Design review of a minibinder against a UPF0113 domain-containing protein

A helical tyrosine, just ahead of a run of arginines near the C terminus, marked the binding site on the target, a UPF0113 domain-containing protein from a Candidatus Lokiarchaeota archaeon. All structures and binding outcomes here were predicted by computation rather than measured.

Target sequence: MNTFRLINKIEKSIINNSLLKFSSEVFSYFKKKEYRFYIFINDEQRKSKFPLIYLVPYENSNILEEKLKSENVNTAGIYFGFIKKGMFHLSLEGAEFLRNQQILPNSNKITINEKGEKSILYGNDILKSVITKIPSKLKKDDLLAVFNQENEIIAIARATIDSSSFQNLKFNQKVAQNLVDKGYYLRRRQ

Starting binder, 91 residues: MRDFYIFIAEGGSDLSLQQRASALRYARRLLRLLPPDDAARVGRRIESARRILSDRRRAAARSPDGVVRLTDAELDRIEDAAAAVWRRLRR

Predicted starting complex, target first:
């Protein structure tokens, strides 16, 4: 049984805490009441799936609420992220949304070359050798949107180093852990 | 408005229409990494799948309820098209 509904108070606190830590500008953007947060919960017993967070424009909320009364809605709006172990995690589509709203911080962007892009598609972590652009103020555990040479977001990663350490790394050393990548969408069919 | 769709699938689905559109768009861009013959063949599959999704979005925009509906066969074609790029790249 699937549940698609507005977030509750606890879920709102989880999302807000993560957004505020990520960027005060992003947090403030959502106070403008242009979007509502919805949650999708898949209650399949054999597979543990994380709750998914969707953005629904306020103007479309009434139509969605009417459909939720009469139909089993799979998804609606913009996939923004998921909740895992009490924390909100931004999705690829969520990062793209923030970028489109011009509120994705430059301090959260790295750019990789074509070799790096191909490696990311296999689910591999990001090594120094493939990075063509890195923020000057990077801290360990920072969330990073990973861009290819075509200026597309192709992964979300977590920094494993500080920017002060970057120059001293060897080319084969890890700079960021691949958390989610677009290769997942391609690898789904075996 | 233009980023809002209600999606219903008969067999259930864990991916949104946004994710599927993103996957197809990215698969299309990856064609440049394939040999020309493969790129042409796989490219036609990707464009066919993108057209399915585009047609259903346009139909939803004209309907009173704004709902996008996809059959299992349509979902299979969309996912197969994206996966075709991967099968060529992993070689």
């Amino acid at each position: 049984m699937n549940t698609f509904r507005l977030i509750n108070k606890i879920e709102k606190s989880i999302i807000n805490n993560s957004l505020l830590k990520f960027s005060s500008e992003v947090f403030s953007y959502f106070k403008k009441k242009e979007y509502r947060f919805y949650i999708f919960i898949n209650d399949e017993q054999r597979k543990s799936k994380f709750p998914l967070i969707y953005l629904v424009p306020y103007e479309n909320s009434n139509i969605l609420e009417e459909k939720l009364k009469s139909e089993n809605v799979n998804t609606a709006g913009i996939y923004f992220g998921f909740i895992k172990k009490g924390m909100f995690h931004l999705s690829l589509e969520g990062a793209e949304f923030l970028r489109n709203q011009q509120i994705l911080p430059n301090s959260n962007k790295i750019t990789i070359n074509e070799k790096g892009e191909k490696s990311i598609l296999y689910g591999n972590d990001i090594l120094k050798s493939v990075i063509t652009k890195i923020p000057s103020k990077l801290k360990k555990d920072d969330l990073l949107a990973v861009f290819n040479q075509e200026n597309e977001i192709i992964a979300i990663a977590r920094a494993t180093i500080d920017s002060s350490s970057f120059q001293n790394l060897k080319f084969n050393q890890k700079v960021a852990q691949n958390l989610v990548d677009k290769g997942y969408y391609l690898r789904r069919r075996q | 408005m233009r980023d809002f769709y209600i999606f219903i699938a008969e067999g259930g689905s864990d991916l949104s229409l946004q994710q599927r559109a993103s996957a197809l768009r990215y698969a299309r861009r990856l064609l440049r990494l394939l040999p020309p013959d493969d790129a042409a063949r796989v490219g036609r599959r990707i464009e066919s799948a993108r057209r399915i999704l585009s047609d259903r979005r346009r139909a939803a925009a004209r309907s009173p309820d704004g709902v996008v509906r996809l059959t299992d066969a349509e979902l299979d074609r969309i996912e197969d098209a994206a996966a075709a790029v991967w099968r060529r790249l992993r070689r």

That tyrosine, target Tyr185, lay against the binder's first helix, while the binder's first strand paired with the target strand around Asn74 and Thr75. Each round made changes to the current lead, the best binder up to that point.

Round 1. Tyrosine in place of Phe4 and aspartate in place of Leu75: predicted binding deteriorated versus the starting design. In the binder's opening loop, the new ring kept target Pro57, Asn60 and Gly77 but lost Val56 and Ala76, perhaps because a hydroxyl suited those nonpolar neighbours poorly. Binder position 75 lost a marginal contact with target Arg189, so either change could have been responsible.

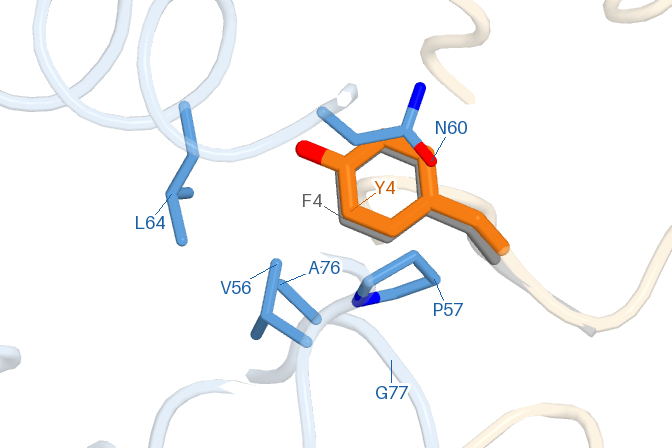
Tyrosine (new, orange) in place of Phe4 (old, gray), with target Val56, Pro57, Asn60, Leu64, Ala76 and Gly77 in blue. Each close-up shows one of several predicted models, with close polar atoms joined by dashes; only those that persist from model to model count as bonds in the text.

Round 2. In this binder, tryptophan in place of both Ser16 and Asp76 reduced predicted binding. Loop residue Ser16 had rested on target Thr75, whereas its replacement only grazed target Arg189. In the binder's third helix, position 76 traded a salt bridge to target Arg189 for packing against Arg188, possibly a poor substitute for charge pairing.

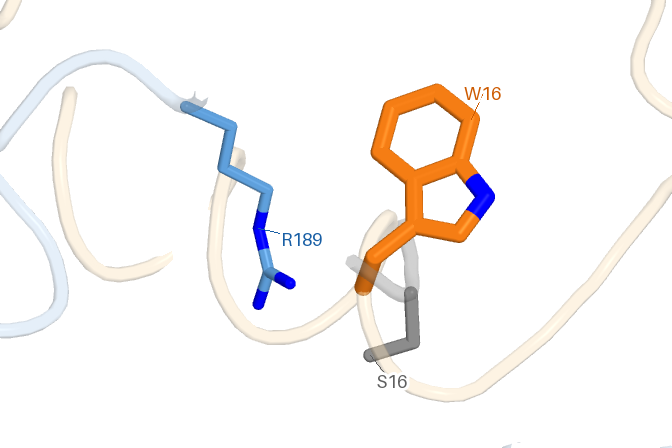
Tryptophan in place of Ser16 near target Arg189, with the old binder laid onto the new pose.

Round 3. With leucine in place of Phe4, aspartate in place of Arg32 and tyrosine in place of Trp86, modelled binding was reduced. Leu4 retained only target Asn60. Reversing the charge at position 32, in the first helix, removed salt bridges to target Glu117 and Glu150. Binder Tyr86 kept the tryptophan's partners, though its own effect was not isolated.

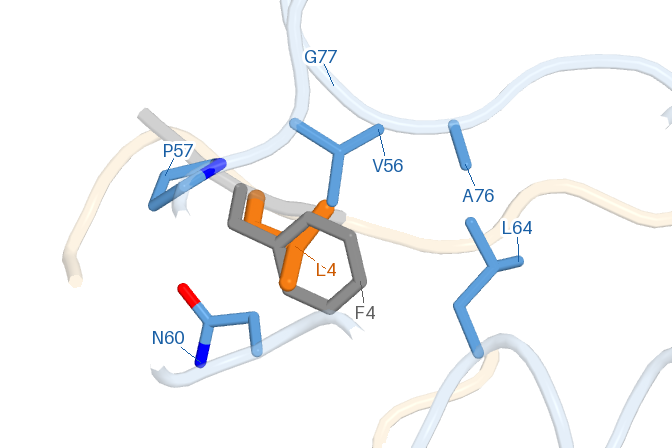
Leucine in place of Phe4, with target Val56, Pro57, Asn60, Leu64, Ala76 and Gly77.

Round 4. Next came phenylalanine in place of Tyr5 and tyrosine in place of both Ala23 and Arg91. They left predicted binding about the same and were not kept. On the first helix, Tyr23 added hydrogen bonds to target Glu93 and Tyr185, perhaps offset by lost packing elsewhere, including that of binder Gln19 on Tyr185. Position 5 kept its backbone bond, and position 91 still had no lasting contact.

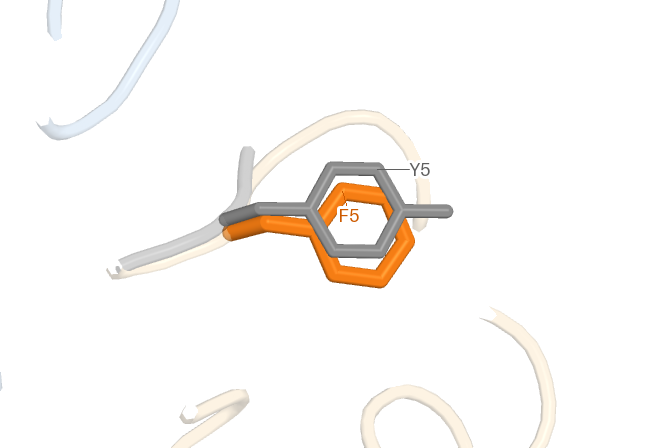
Phenylalanine in place of Tyr5, with no target residue close enough to draw.

Round 5. Threonine in place of Ile6 rendered the binder less potent in the prediction. This first-strand isoleucine had nestled against target Leu64, Lys67 and Val73, while the smaller, polar threonine merely brushed Asn74 and Thr75. The pose shifted and binder Tyr5 lost its backbone bond to target Gly77, suggesting that nonpolar packing had held the strand in position.

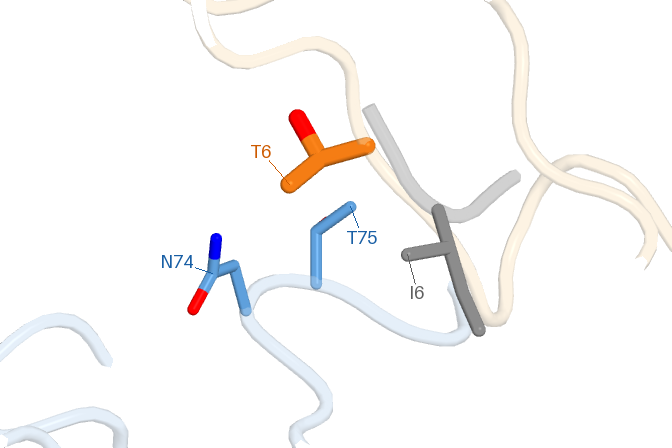
Threonine in place of Ile6 near target Asn74 and Thr75, with the old binder laid onto the new pose.

Round 6. Lysine in place of Asp14 and isoleucine in place of Leu33: computed binding deteriorated versus the current lead. The loop aspartate had formed salt bridges with target Lys49 and Arg188. Lysine lost both and sat near target Arg46, where repulsion was plausible. Binder position 33 also loosened its contact with target Glu114.

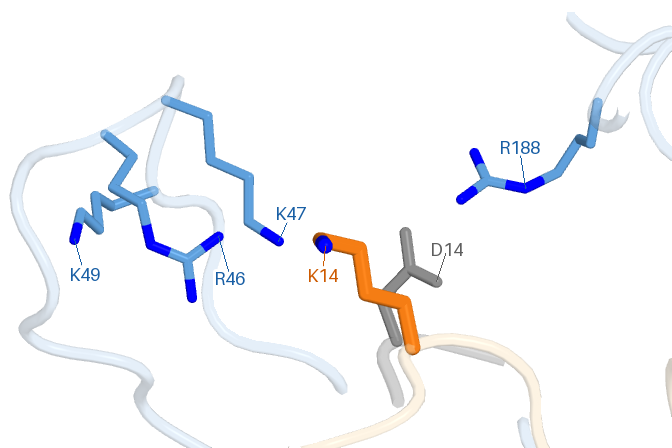
Lysine in place of Asp14, with target Arg46, Lys47, Lys49 and Arg188.

Round 7. In this binder, phenylalanine in place of Tyr5, now alone, did not appreciably alter predicted binding. This strand position bonded to target Gly77 through its backbone, which probably made the hydroxyl dispensable. The current lead kept its tyrosine.

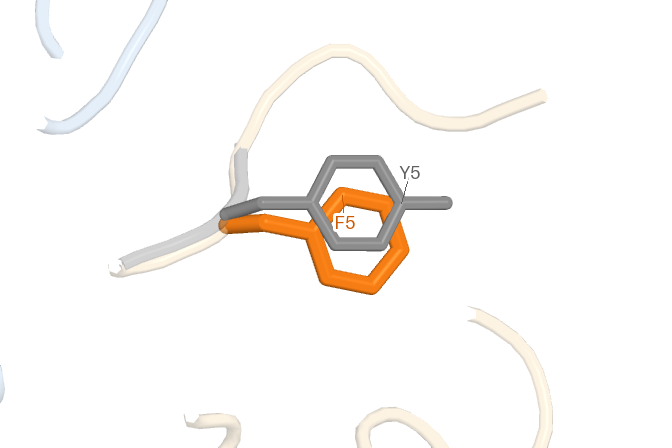
Phenylalanine in place of Tyr5, with no target residue within drawing distance.

Round 8. With arginine in place of Ile8, predicted binding was reduced. Packing against target Glu71 gave way to a hydrogen bond with the backbone of target Asn72, without a salt bridge to the glutamate. Binder Phe4 also lost target Val56, Pro57 and Asn60, so the disturbance apparently spread along the strand.

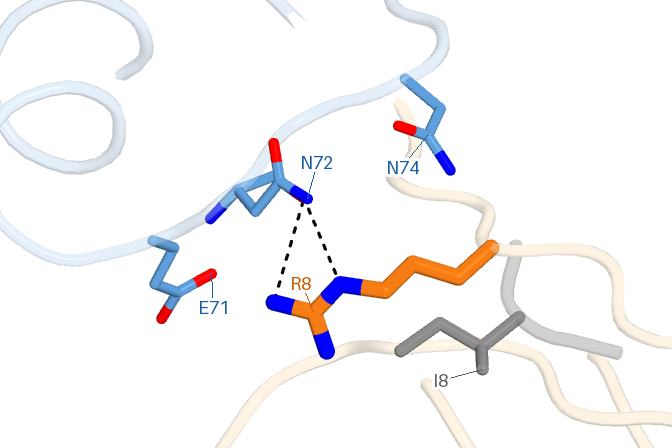
Arginine in place of Ile8 near target Glu71, Asn72 and Asn74, with the old binder laid onto the new pose.

Round 9. This round tried alanine in place of Leu17 and proline in place of Glu79. The pair hurt predicted binding severely. Leu17 had only skimmed target Thr75, but Glu79 had both packed and paired its charge with target Arg189. Neither replacement held a contact, and proline may also have distorted the third helix.

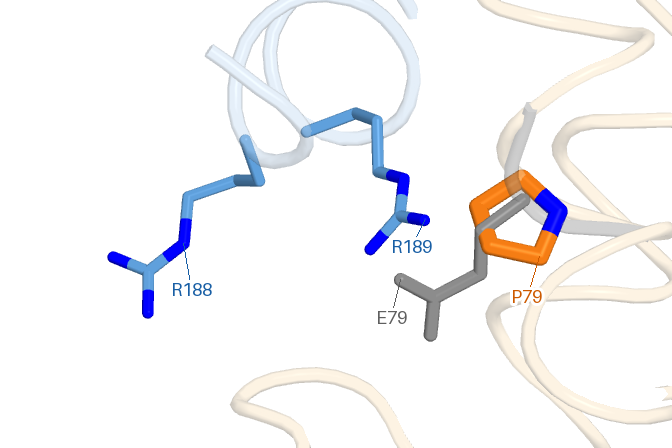
Proline in place of Glu79, with target Arg188 and Arg189.

Round 10. Alanine in place of Asp72 made the binder more potent in the prediction, and this design became the current lead. Neither residue at this third-helix position made a lasting target contact. Elsewhere, some packing was lost and binder Arg20 approached the like-charged target Arg188, so the contacts did not explain the gain.

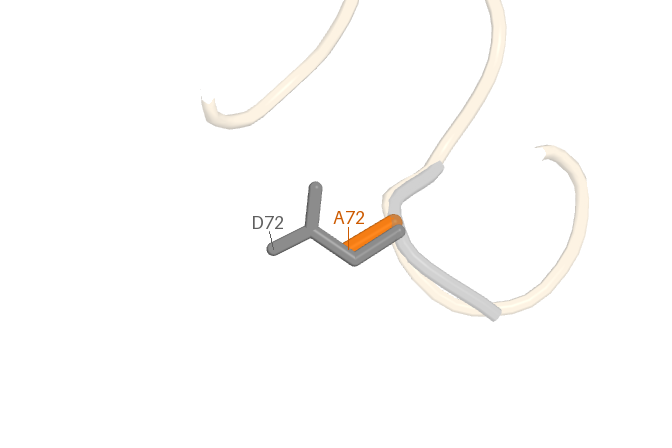
Alanine in place of Asp72, with no target residue close enough to draw.

Round 11. Glutamate in place of Asp14 and methionine in place of Glu79: predicted binding deteriorated sharply. In the current lead, both original residues formed salt bridges with target Arg188. The longer Glu14 turned to target Phe40, Lys49 and Tyr54, while neutral Met79 only grazed target Tyr185 and Arg189. Losing both bridges was a likely cause.

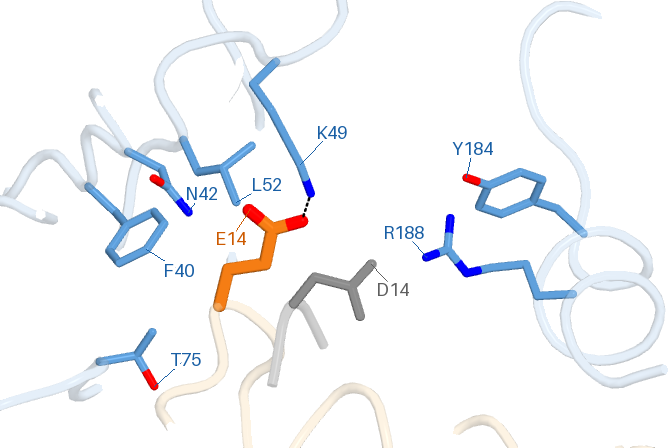
Glutamate in place of Asp14, with target Phe40, Asn42, Lys49, Leu52, Thr75, Tyr184 and Arg188.

Round 12. In this binder, leucine in place of Phe7 and phenylalanine in place of Gly66 boosted predicted binding, and both were carried forward. Leu7 preserved the backbone bonds to target Asn74 and Thr75. Loop residue Phe66 settled against target Ile63, where glycine had offered nothing. Covering that nonpolar side chain may have helped, though neither change was tested alone.

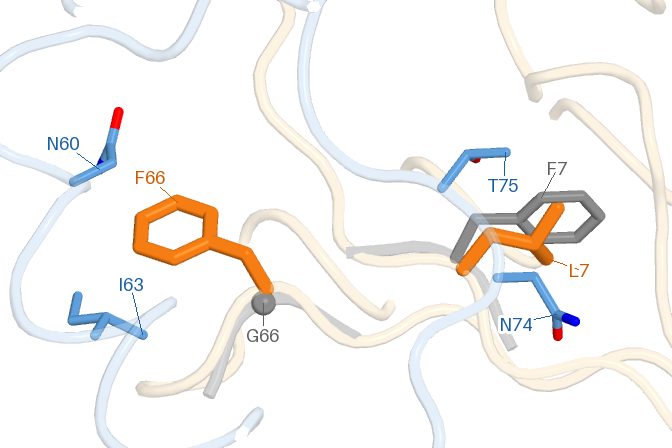
Leucine in place of Phe7 and phenylalanine in place of Gly66, with target Asn60, Ile63, Asn74 and Thr75.

Round 13. With glutamate in place of Asp14 and valine in place of Leu89, modelled binding was reduced. Glu14 again left target Arg188, this time for Phe40, Asn42 and Tyr54, while binder position 89 stayed at the fringe of the interface. Side-chain length at position 14 therefore seemed to matter as well as charge.

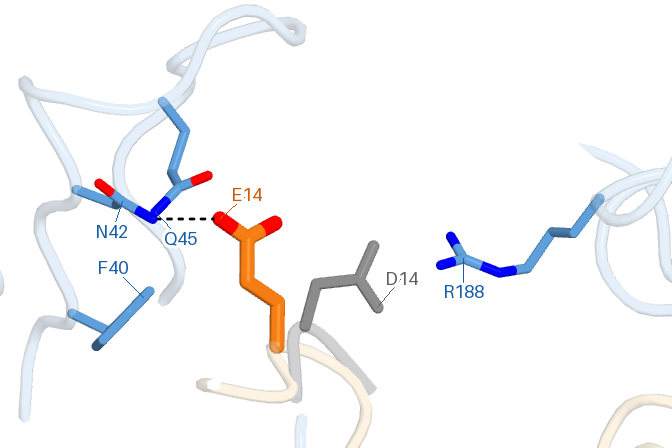
Glutamate in place of Asp14, with target Phe40, Asn42, Gln45 and Arg188.

Round 14. The next change was phenylalanine in place of Trp86. It hurt predicted binding. From the third helix, the smaller ring still reached target Tyr122, Leu186 and Arg187 but lost Leu121, suggesting that the broader indole filled this patch better.

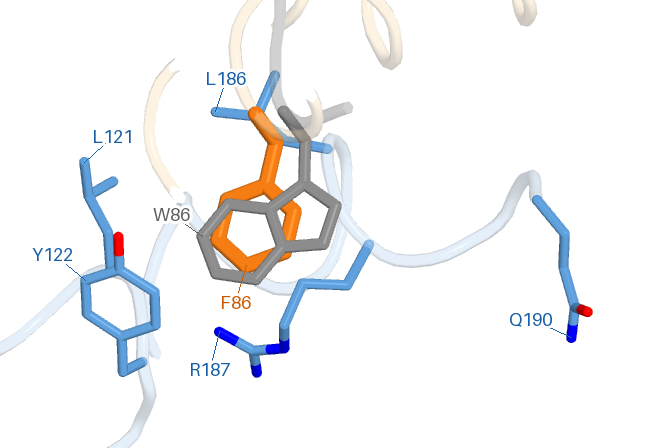
Phenylalanine in place of Trp86, with target Leu121, Tyr122, Leu186, Arg187 and Gln190.

Round 15. Aspartate in place of Gly12 left the binder about equally potent in the prediction and was not kept. The loop gained a salt bridge to target Lys47, while binder Tyr26 lost its packing against target Glu117. The two effects may have cancelled.

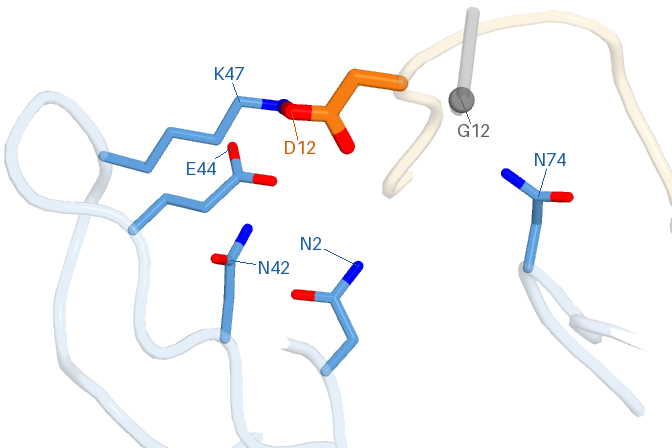
Aspartate in place of Gly12, with target Asn2, Asn42, Glu44, Lys47 and Asn74.

Round 16. Aspartate in place of Gln18, glycine in place of Ala23 and methionine in place of Ala82: predicted binding improved, and all three entered the current lead. In the first helix, position 18 left target Glu93 to lie against Ile78 and bond to the Tyr79 backbone, while Gly23 nearly lost touch with target Tyr185. From the third helix, Met82 packed against target Tyr185 and Leu186, which alanine had scarcely reached. Its longer nonpolar chain plausibly contributed, but no change could be credited alone.

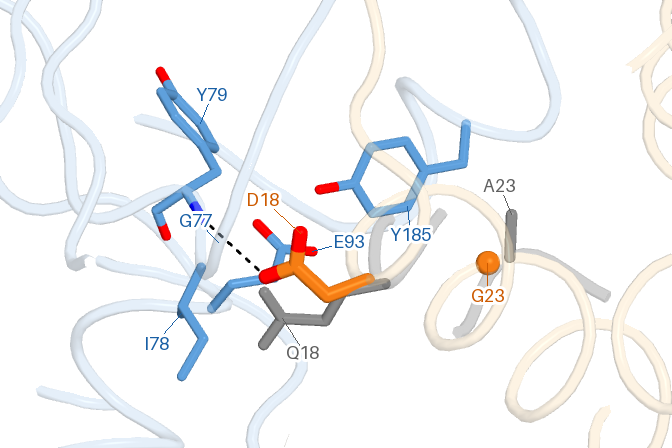
Aspartate in place of Gln18 and glycine in place of Ala23, with target Gly77, Ile78, Tyr79, Glu93 and Tyr185.

Round 17. In this binder, lysine in place of Arg20 did not appreciably alter predicted binding and was not kept. The first-helix arginine had sat near target Arg188, whereas lysine found no regular partner. That like-charge approach had apparently cost little.

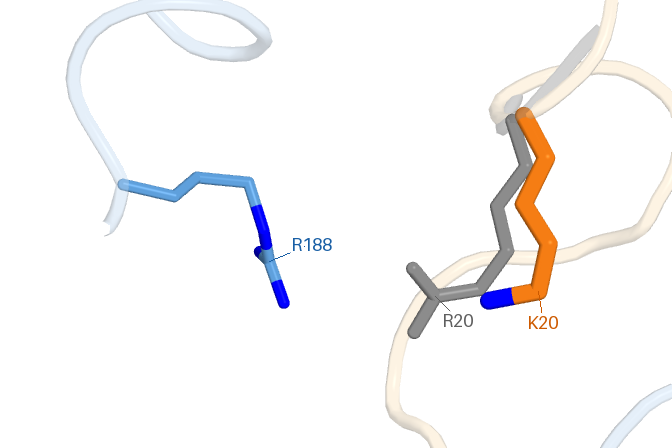
Lysine in place of Arg20, with target Arg188.

The best design came from round 16 and carried Leu7, Asp18, Gly23, Phe66, Ala72 and Met82. It was predicted to bind far better than the start, with a confidently modelled interface.

Final binder: MRDFYILIAEGGSDLSLDQRASGLRYARRLLRLLPPDDAARVGRRIESARRILSDRRRAAARSPDFVVRLTAAELDRIEDAMAAVWRRLRR

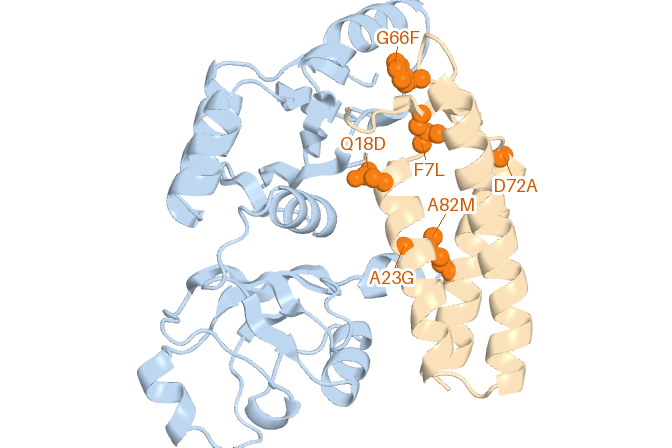
The final complex, with the target pale blue, the binder pale orange and side chains that differ from the start as orange spheres.

The predictions favored a binder strand paired through its backbone with target Asn74, Thr75 and Gly77, supported by nonpolar side chains at binder positions 6 and 8, and probably by phenylalanines at 4 and 66. They also favored tryptophan at 86 against target Leu121 and Tyr122, and the best design set methionine at 82 against target Tyr185 and Leu186. Its charges largely complemented the site: binder Asp14, Asp76, Glu79 and Asp80 met target Arg188 and Arg189, while binder Arg29 and Arg32 met target Glu117, Glu150 and Glu152.

Single changes argued against threonine at binder position 6, arginine at 8 and phenylalanine at 86. Combined changes argued, less directly, against replacing Phe4, lengthening Asp14, reversing the charge at 14 or 32, and removing the acids at 76 and 79.